Designing a minibinder for an Actinoplanes carboxymuconolactone decarboxylase family protein

The target is a carboxymuconolactone decarboxylase family protein from Actinoplanes, with this sequence: MATERMPNPTALIPEAAAALTAIGQAVDAVGLDDRLLALIRRRTRDGCHARDCRRARDGCHARDGCHARDGCHAREGCHARDGCHARDGSFTEEERAALALTEAVIDPGPDPVPDQVWDRAAKHFDQRELAALLLTITITNALDHISSAIRSKS

The starting binder, which serves as the first template, has this sequence: SREEEAAAYIAEIERNKAKLREAEARRRRNARAGDSESAEDDEFEIEIIQENINYLRQQFQLFLASP

The two are predicted to dock like this:
């Protein structure tokens, strides 16, 4: 089941490894906060929209067994589980804007990144920083897809 | 030099491992003290540090694979 199909393509194409290394170094040199970048990478890897886990705990009462209309709170299906140990108050608005951008980039609809999402991020990040965010998101996503395709554990 | 770059990756990974140990110890102290909110915040911080370590290991592997 977890049998790797091939060596990592970057081992077979060393020039690709060099290029990816250079991209990572260039992005890191932009100087975005390490915590922010870690949040972005984690959200990208999860491929899920865990952004509402805190709101789901507070607002679950509106949609399920906790009947907000009856003074009850949300069902546990909204799960404060995986990435939801951090409270909504733990994320800064800058972080929330970057996470919203991440979700829009990795799960594109007919309008890949709506103006509202982009404009929110642009309030906190200049164009070099936005470029670094986009590169971080898309490169993380691409490497995860490669790992999945070759059934790698990393 | 390439050796200096490799050492830098290793040093950064080790710094993050040290941060991880400190965060884990802090989580345990907060849980034992009954401060569940601080312990939950520590759990999240632990996950973020783990992501940094995963990233640094990935970058180091790319570096090692490059010419």
């Amino acid at each position: 089941m977890a049998t790797e199909r091939m060596p990592n393509p970057t081992a077979l194409i060393p020039e690709a490894a060099a290029a990816l290394t250079a991209i990572g170094q260039a992005v890191d040199a932009v100087g975005l906060d390490d915590r922010l970048l870690a949040l972005i990478r984690r959200r990208t890897r999860d491929g899920c929209h865990a952004r509402d886990c805190r709101r789901a705990r507070d607002g679950c009462h509106a949609r399920d067994g906790c009947h907000a209309r009856d003074g009850c709170h949300a069902r546990e299906g909204c799960h404060a589980r995986d990435g939801c140990h951090a409270r909504d108050g733990s994320f800064t608005e800058e972080e929330r804007a970057a996470l919203a951008l991440t979700e829009a980039v990795i799960d594109p609809g007919p309008d890949p990144v709506p103006d509202q999402v982009w404009d929110r991020a642009a309030k906190h990040f200049d164009q070099r920083e936005l470029a670094a965010l986009l590169l971080t998101i898309t490169i993380t996503n691409a490497l995860d897809h490669i790992s999945s395709a070759i059934r790698s554990k990393s | 030099s390439r050796e200096e770059e490799a050492a830098a990756y290793i040093a950064e990974i080790e710094r993050n491992k040290a941060k991880l140990r400190e965060a884990e110890a802090r989580r345990r102290r907060n849980a034992r003290a009954g401060d569940s909110e601080s312990a939950e915040d520590d759990e999240f911080e632990i996950e973020i540090i783990q992501e940094n370590i995963n990233y640094l290991r990935q970058q180091f592997q790319l570096f090692l694979a490059s010419p």

Every structure here, and every judgment that a swap strengthens, weakens or preserves binding, comes from computation rather than measurement.

The first variant gives the binder valine in place of Ile48, glutamine in place of Arg57, methionine in place of Gln59 and isoleucine in place of Leu62. In the template, Ile48 rests on target Leu39, Arg57 has no regular partner, Gln59 grazes target Leu20, Thr21 and Gly24, and Leu62 lies against target Thr10, Ala17 and Leu20. Together the swaps are predicted to preserve affinity, and the template stays. Val48 makes only light contact, Met59 grazes the same patch, and Ile62 keeps target Ala17 and Leu20. Positions 48 and 62 seem to tolerate these similar hydrophobic side chains.

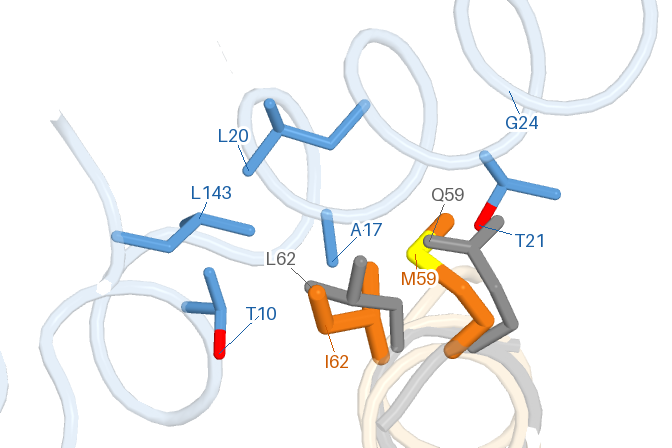
Isoleucine in place of Leu62 and methionine in place of Gln59 near target Ala17, Leu20 and Thr21, with old side chains gray, new ones orange and target residues blue. Only one of the repeated predictions is pictured each time, with dashes for its possible hydrogen bonds; the text goes by what most predictions agree on, which may be fewer bonds.

The next variant has threonine in place of Glu40, aspartate in place of Glu43, glutamate in place of Phe44 and histidine in place of Tyr55. Glu40 forms a salt bridge with target Arg87, Glu43 has no lasting contact, and Phe44 covers target Leu39, Ala86 and Phe91. Tyr55 leans on target Arg41 and hydrogen-bonds to target Asp28. The predicted outcome is a large loss of affinity. Glu44 takes over the bridge to target Arg87 and His55 hydrogen-bonds to target Arg41, but these polar contacts probably cannot repay the lost hydrophobic packing of Phe44.

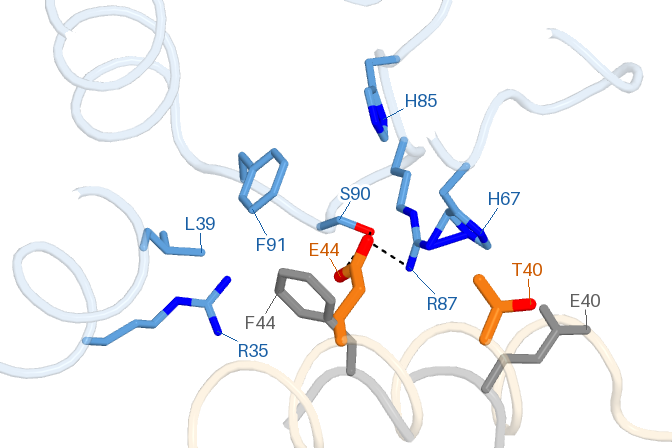
Glutamate in place of Phe44 and threonine in place of Glu40, with target Leu39, Arg87, Ser90 and Phe91.

Another variant combines threonine in place of Glu5, tryptophan in place of Glu40, asparagine in place of Gln59 and leucine in place of Ser66. Besides the Glu40 bridge and the light Gln59 contacts, this affects a hydrogen bond from Glu5 to target Gln25 and the fit of Ser66 against target Ala17 and Ala18. Set against the template, it is modelled as a much weaker binder. Trp40 settles on target His85, Leu66 shifts toward target Thr21, and binder Pro67 leaves target Pro14. Lost polar contacts and a displaced tail may both contribute.

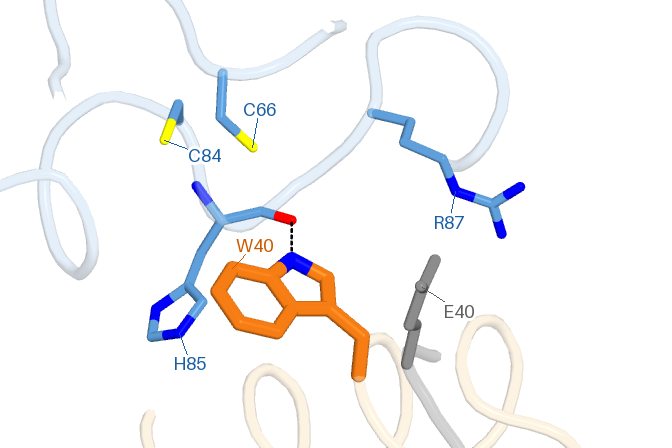
Tryptophan in place of Glu40, with target Cys84, His85 and Arg87.

Tyrosine in place of Glu40, paired with leucine in place of Ser66, again alters the partners of target Arg87 and of target Ala17 and Ala18. The computed result is much poorer binding. Tyr40 lies against target Arg87 without balancing its charge, and Leu66 holds only target Ala18. Hydrogen bonds from binder Tyr9, Tyr55 and Phe63 also vanish. Leucine may be too bulky for the tail, though its effect cannot be separated from that of the missing acid.

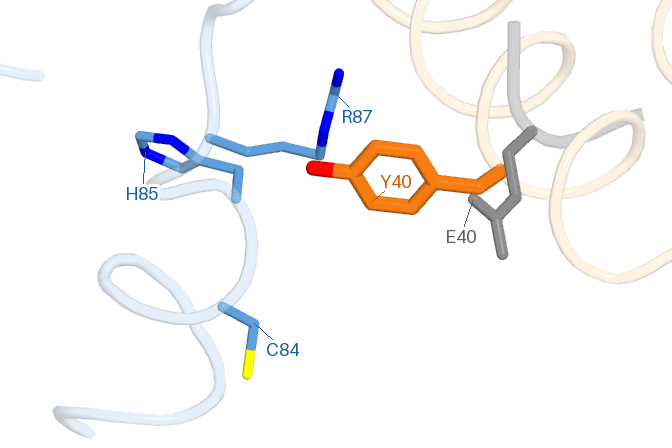
Tyrosine in place of Glu40, with target Cys84, His85 and Arg87.

Alanine in place of Glu37 and glutamine in place of Glu47 remove two acids, one brushing target Arg87 and the other bridging to target Arg42. Predicted affinity stays level, and the template is retained. Ala37 makes no regular contact, while Gln47 lies against target Arg42 and hydrogen-bonds to it. A neutral amide apparently serves about as well as a charge here.

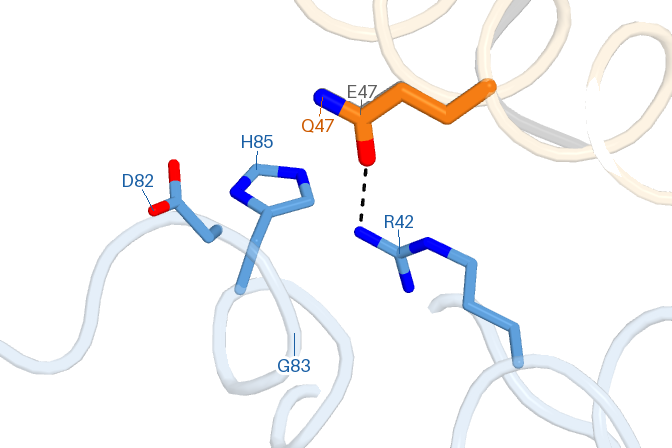
Glutamine in place of Glu47, with target Arg42 and His85.

The following variant carries proline in place of Glu40, alanine in place of Asn52, phenylalanine in place of Tyr55 and leucine in place of Phe63. Glu40 pairs with target Arg87, Asn52 skims target Asp34, Ala38 and Arg41, Tyr55 engages target Asp28 and Arg41, and Phe63 both packs and makes a backbone hydrogen bond with target Thr21. These swaps are predicted to reduce affinity. Phe55 keeps target Arg41 but has no hydroxyl for target Asp28, and the other new residues make little or no contact. Proline may also strain the binder's second helix.

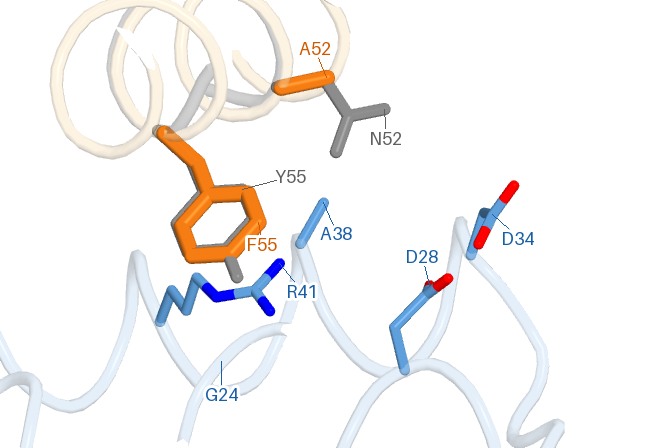
Phenylalanine in place of Tyr55 and alanine in place of Asn52, with target Asp28, Ala38 and Arg41.

Next come lysine in place of Glu5, lysine in place of Glu37, serine in place of Phe44 and threonine in place of Ile48. The acids meet target Gln25 and, faintly, target Arg87, while Phe44 and Ile48 share target Leu39. The expected outcome is a steep loss of affinity. Neither lysine finds a partner, Ser44 only grazes target Arg35, and Thr48 sits on target Ala38. Uncovering target Leu39 and Phe91 is a likely cost, and added positive charge may suit this arginine-rich surface poorly.

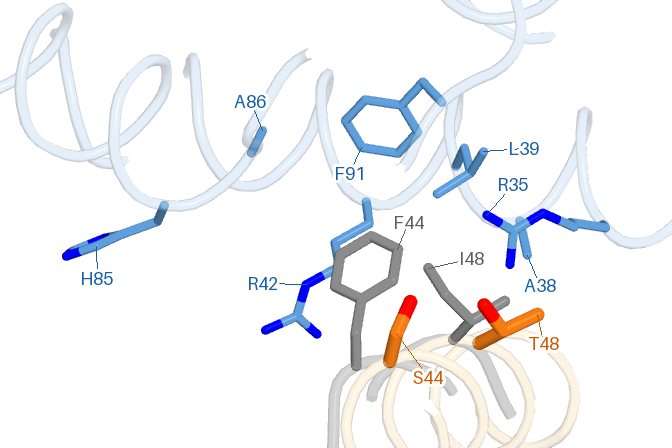
Serine in place of Phe44 and threonine in place of Ile48, with target Arg35, Ala38, Leu39 and Phe91.

Aspartate in place of Glu45 and arginine in place of Gln59 change one residue with no settled partner and another that skims target Leu20, Thr21 and Gly24. This variant is modelled as a stronger binder and becomes the template. Arg59 lies across target Gly24 and forms a salt bridge with target Asp28, which binder Tyr55 releases. Binder Glu47 gains a bridge to target Arg81, and binder Asn52 a hydrogen bond to target Arg41. Since Asp45 only brushes target Arg35, the arginine is the likelier contributor: glycine leaves room for its long chain to reach the acid.

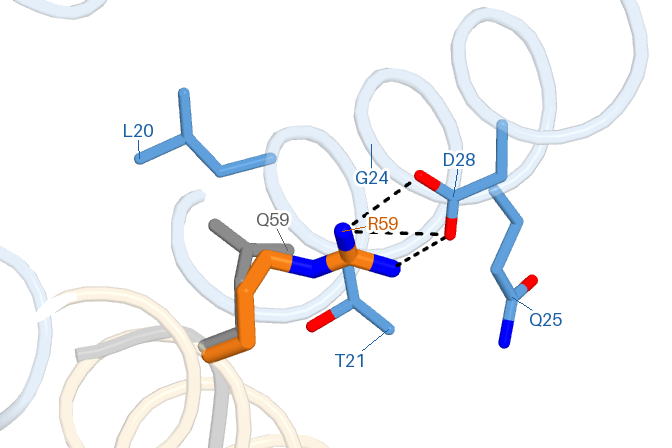
Arginine in place of Gln59, with target Thr21, Gly24 and Asp28.

On this template, Phe44 packs against target Leu39, Arg42 and Phe91, and Asn52 hydrogen-bonds to target Arg41. With leucine in place of Phe44 and isoleucine in place of Asn52, the calculation finds binding essentially unaffected, so neither swap is kept. Leu44 retains only target Phe91, while Ile52 picks up target Ala38. The new nonpolar contact may offset what the smaller leucine gives up.

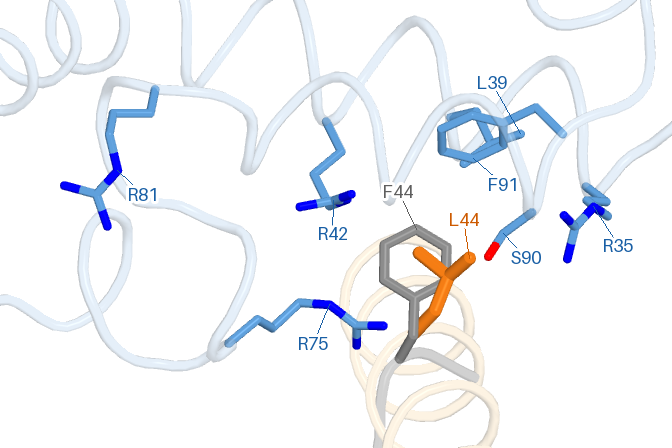
Leucine in place of Phe44, with target Leu39, Arg42 and Phe91.

A further variant has histidine in place of Ile48, aspartate in place of Glu51, tyrosine in place of Arg59 and leucine in place of Ala65. Ile48 covers target Leu39, and Glu51 lies along target Ala38 and Arg42 while bridging to target Arg41 and Arg45. Arg59 pairs with target Asp28, and Ala65 skims target Thr10, Pro14 and Ala17. Predicted affinity falls sharply. Asp51 bridges to target Arg42 and Arg45 but loses the glutamate's packing, and Tyr59 cannot supply a salt bridge. These losses plausibly outweigh the contacts of His48 with target Ala38 and Leu39, and of Leu65 with target Thr10 and Ala11.

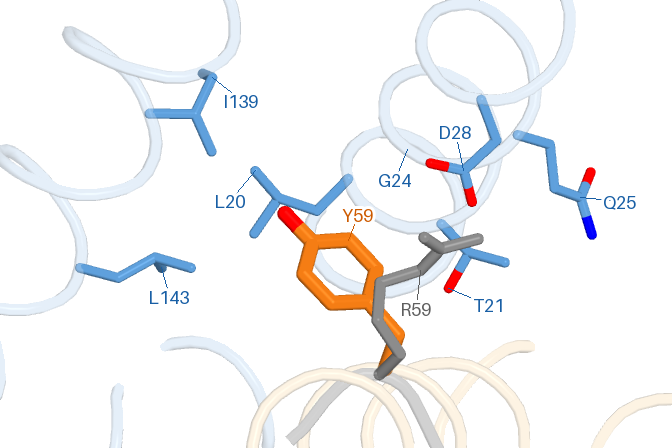
Tyrosine in place of Arg59, with target Thr21, Gly24 and Asp28.

Leucine in place of Phe44 now appears with glutamate in place of Asp45, glutamine in place of Arg57 and methionine in place of Arg59. Phe44 and Arg59 hold the target's Phe91 patch and Asp28 respectively, Asp45 brushes target Arg35, and Arg57 has no regular partner. The combination is predicted to reduce affinity. Leu44 again keeps only target Phe91, and Met59 rests on target Thr21 and Gly24. Because Leu44 and Gln57 each appear in an earlier neutral variant, suspicion falls on the lost bridge to target Asp28.

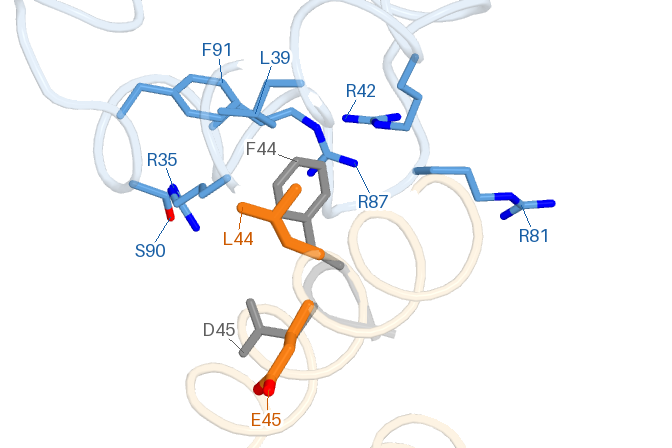
Leucine in place of Phe44 and glutamate in place of Asp45, with target Arg35, Leu39 and Phe91.

In the current template, Glu40 has no persistent contact and Tyr55 leans on target Arg41. For aspartate in place of Glu40 with histidine in place of Tyr55, the predicted outcome is a loss of affinity. Asp40 grazes target Arg87. His55 keeps the packing and hydrogen-bonds to target Arg41, while binder Asn52 loses its own bond to that arginine and binder Glu47 parts from target Arg81. These exchanges do not clearly explain the loss.

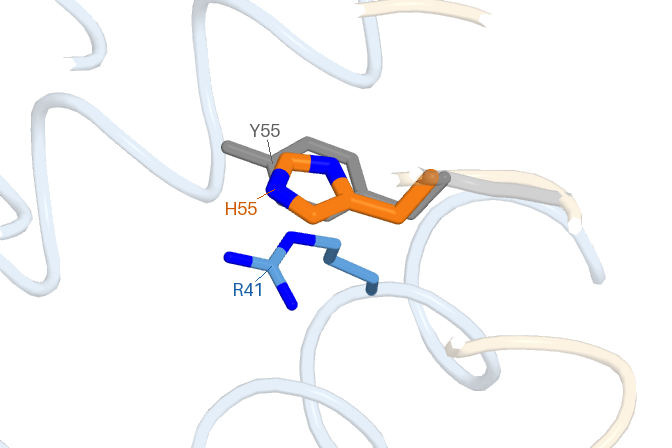
Histidine in place of Tyr55, with target Arg41.

Glutamate in place of Asp41 and arginine in place of Ile48 affect the template's present salt bridge to target Arg87 and its packing on target Leu39. The variant is computed to be a far weaker binder. Glu41 finds no stable partner despite keeping the charge. Arg48 lies over target Ala38 and Leu39 but brings its charge close to target Arg35, and binder Phe44 slips off target Leu39. Repulsion and the broken bridge are both plausible causes.

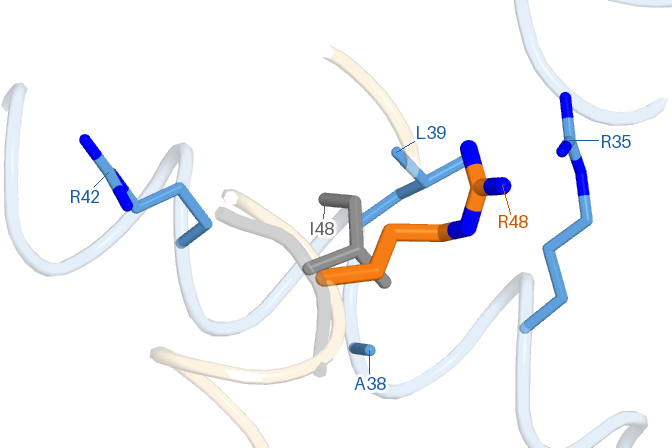
Arginine in place of Ile48, with target Arg35, Ala38 and Leu39.

The next set is aspartate in place of Glu5, tryptophan in place of Phe44, histidine in place of Arg59 and isoleucine in place of Leu62. The outgoing residues engage the target at Gln25, the Leu39 and Phe91 patch, Asp28, and the surface around Leu20, respectively. The modelled result is poorer binding. Asp5 loses the hydrogen bond, Trp44 trades target Leu39 and Arg42 for target His85, His59 only brushes target Leu143, and Ile62 holds just target Ala17. The shorter side chains at 5 and 59 probably cannot reach their partners.

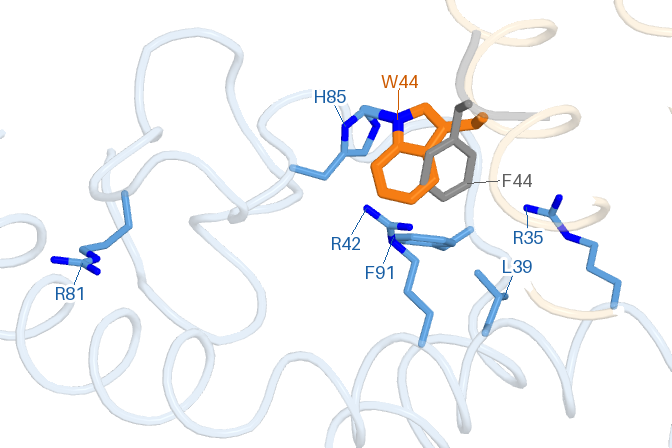
Tryptophan in place of Phe44, with target Leu39, His85 and Phe91.

Another variant brings alanine in place of Glu40, tyrosine in place of Phe44, phenylalanine in place of Asn52 and leucine in place of Ser66. Glu40 is unpartnered, Phe44 covers target Leu39, Arg42 and Phe91, Asn52 bonds to target Arg41, and Ser66 sits on target Ala17 and Ala18. Expected affinity drops steeply. Tyr44 keeps much of the packing, but Phe52 finds no partner. Leu66 again shifts toward target Thr21 as binder Pro67 leaves target Pro14, adding to the suspicion that the tail needs a small residue.

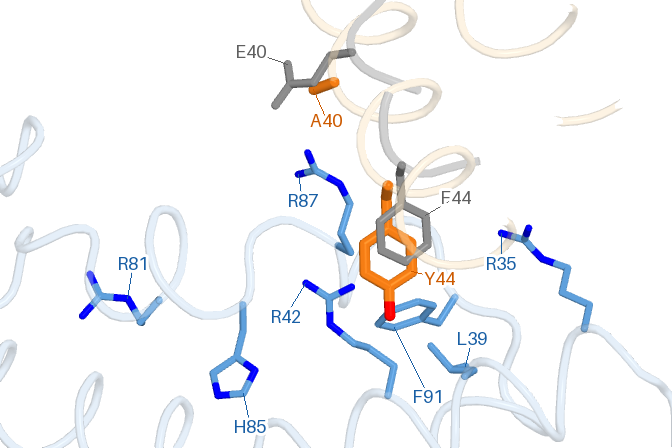
Tyrosine in place of Phe44 and alanine in place of Glu40, with target Leu39, Arg87 and Phe91.

Tryptophan in place of Asp41 and glutamine in place of Tyr55 change the binder's partners for target Arg87 and Arg41, respectively. The pair is predicted to reduce affinity greatly. Trp41 rests on target Ser90, without the salt bridge. Gln55 still packs on target Arg41 and adds a hydrogen bond, but an amide may be a poor substitute for a ring, whose flat face suits arginine.

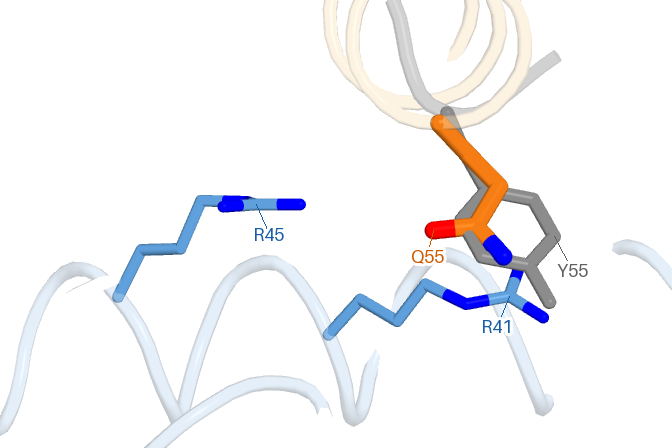
Glutamine in place of Tyr55, with target Arg41 and Arg45.

Lysine in place of Glu5 and tryptophan in place of Tyr55 alter the contacts with target Gln25 and Arg41. The computed outcome is a loss of affinity. Lys5 again goes unpartnered. Trp55 stays on target Arg41, yet the bridges from binder Asp41 to target Arg87 and from binder Glu47 to target Arg81 disappear. The larger ring seems to bring nothing that compensates.

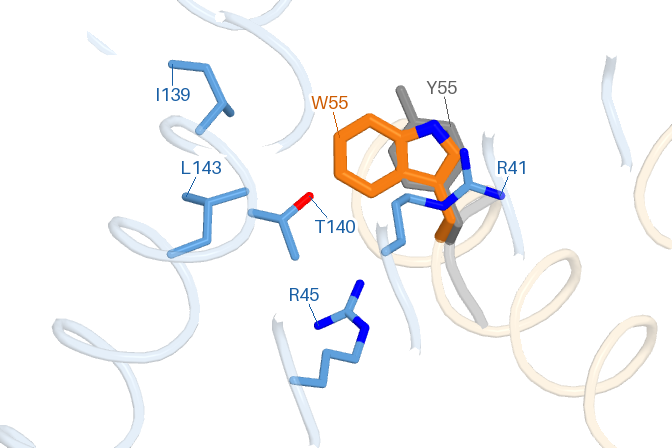
Tryptophan in place of Tyr55, with target Arg41, Arg45 and Leu143.

Leucine in place of Asn52 and valine in place of Tyr55 replace two neighbors of target Arg41, one hydrogen-bonded and one packed against it. This variant is modelled as a much weaker binder. Leu52 makes no lasting contact. Val55 still touches target Arg41, but binder Arg59 now lies close to that like charge. A ring at 55 may help keep the two arginines apart.

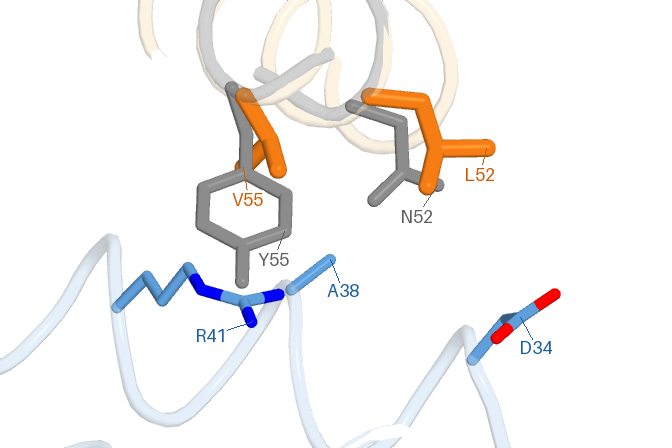
Leucine in place of Asn52 and valine in place of Tyr55, with target Asp34, Ala38 and Arg41.

The next variant has glutamine in place of Glu5, isoleucine in place of Asn52, histidine in place of Tyr55 and isoleucine in place of Leu62. Glu5 bonds to target Gln25, Asn52 and Tyr55 both meet target Arg41, and Leu62 lies on target Thr10, Ala17 and Leu20. The prediction is improved binding, and this becomes the template. Gln5 keeps the hydrogen bond, Ile52 packs on target Ala38, His55 stays against target Arg41, and Ile62 holds target Ala17 and Leu20. Ile52, His55 and Ile62 each appear earlier without a gain, so the benefit may lie in the combination or in Gln5.

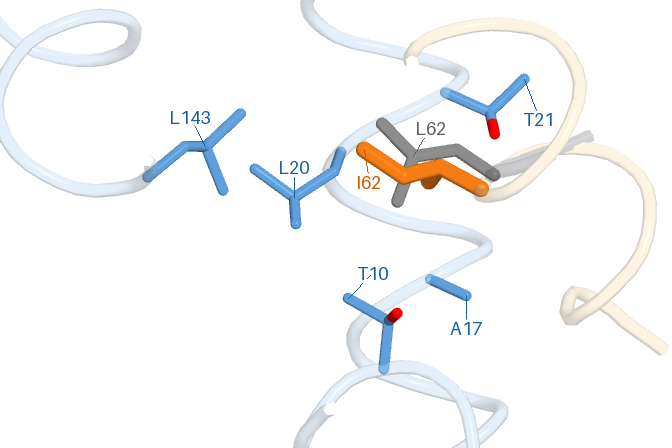
Isoleucine in place of Leu62, with target Thr10, Ala17 and Leu20.

This variant is the best overall, with a confidently modelled interface and higher predicted affinity than the starting binder. It carries Gln5, Asp45, Ile52, His55, Arg59 and Ile62, and its sequence is: SREEQAAAYIAEIERNKAKLREAEARRRRNARAGDSESAEDDEFDIEIIQEIINHLRQRFQIFLASP

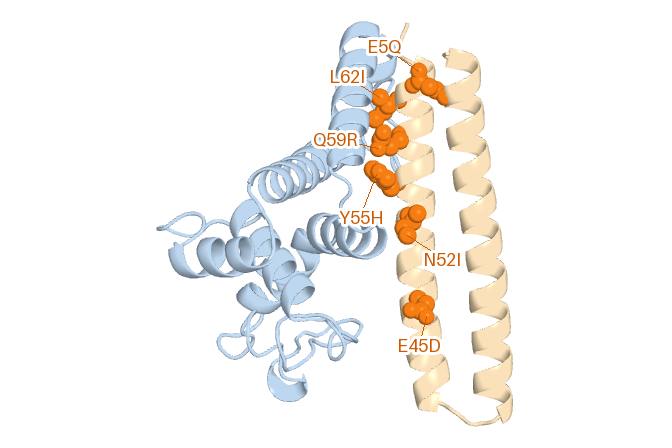
The final complex, with the target pale blue, the binder pale orange and side chains that differ from the start as orange spheres.

The predictions favor a binder whose second helix combines hydrophobic packing with well-placed charges, although the swaps come in groups and each position's role is inferred. Binder Phe44 and Ile48 cover the target's Leu39 and Phe91 patch, Ile52 meets target Ala38, and Ile62 meets target Ala17 and Leu20. Among the target's arginines, the favored binder residues are Asp41 for Arg87, glutamate or glutamine at 47 for Arg42, and Glu51 for Arg41 and Arg45. A ring at binder position 55 suits target Arg41, and arginine at 59 reaches target Asp28. Glutamine or glutamate at binder position 5 bonds to target Gln25, while the small Ser66 and Pro67 fit against target Ala17, Ala18 and Pro14.

The predictions argue against polar or charged residues at binder positions 44 and 48, especially a positive charge near target Arg35. They also disfavor lysine at 5, leucine or phenylalanine at 52, glutamine or valine at 55 and leucine at 66. Every variant that replaces binder Glu40, Asp41, Glu51 or Arg59 is predicted to bind more weakly, even when one acid replaces another, so side-chain length appears to matter along with charge.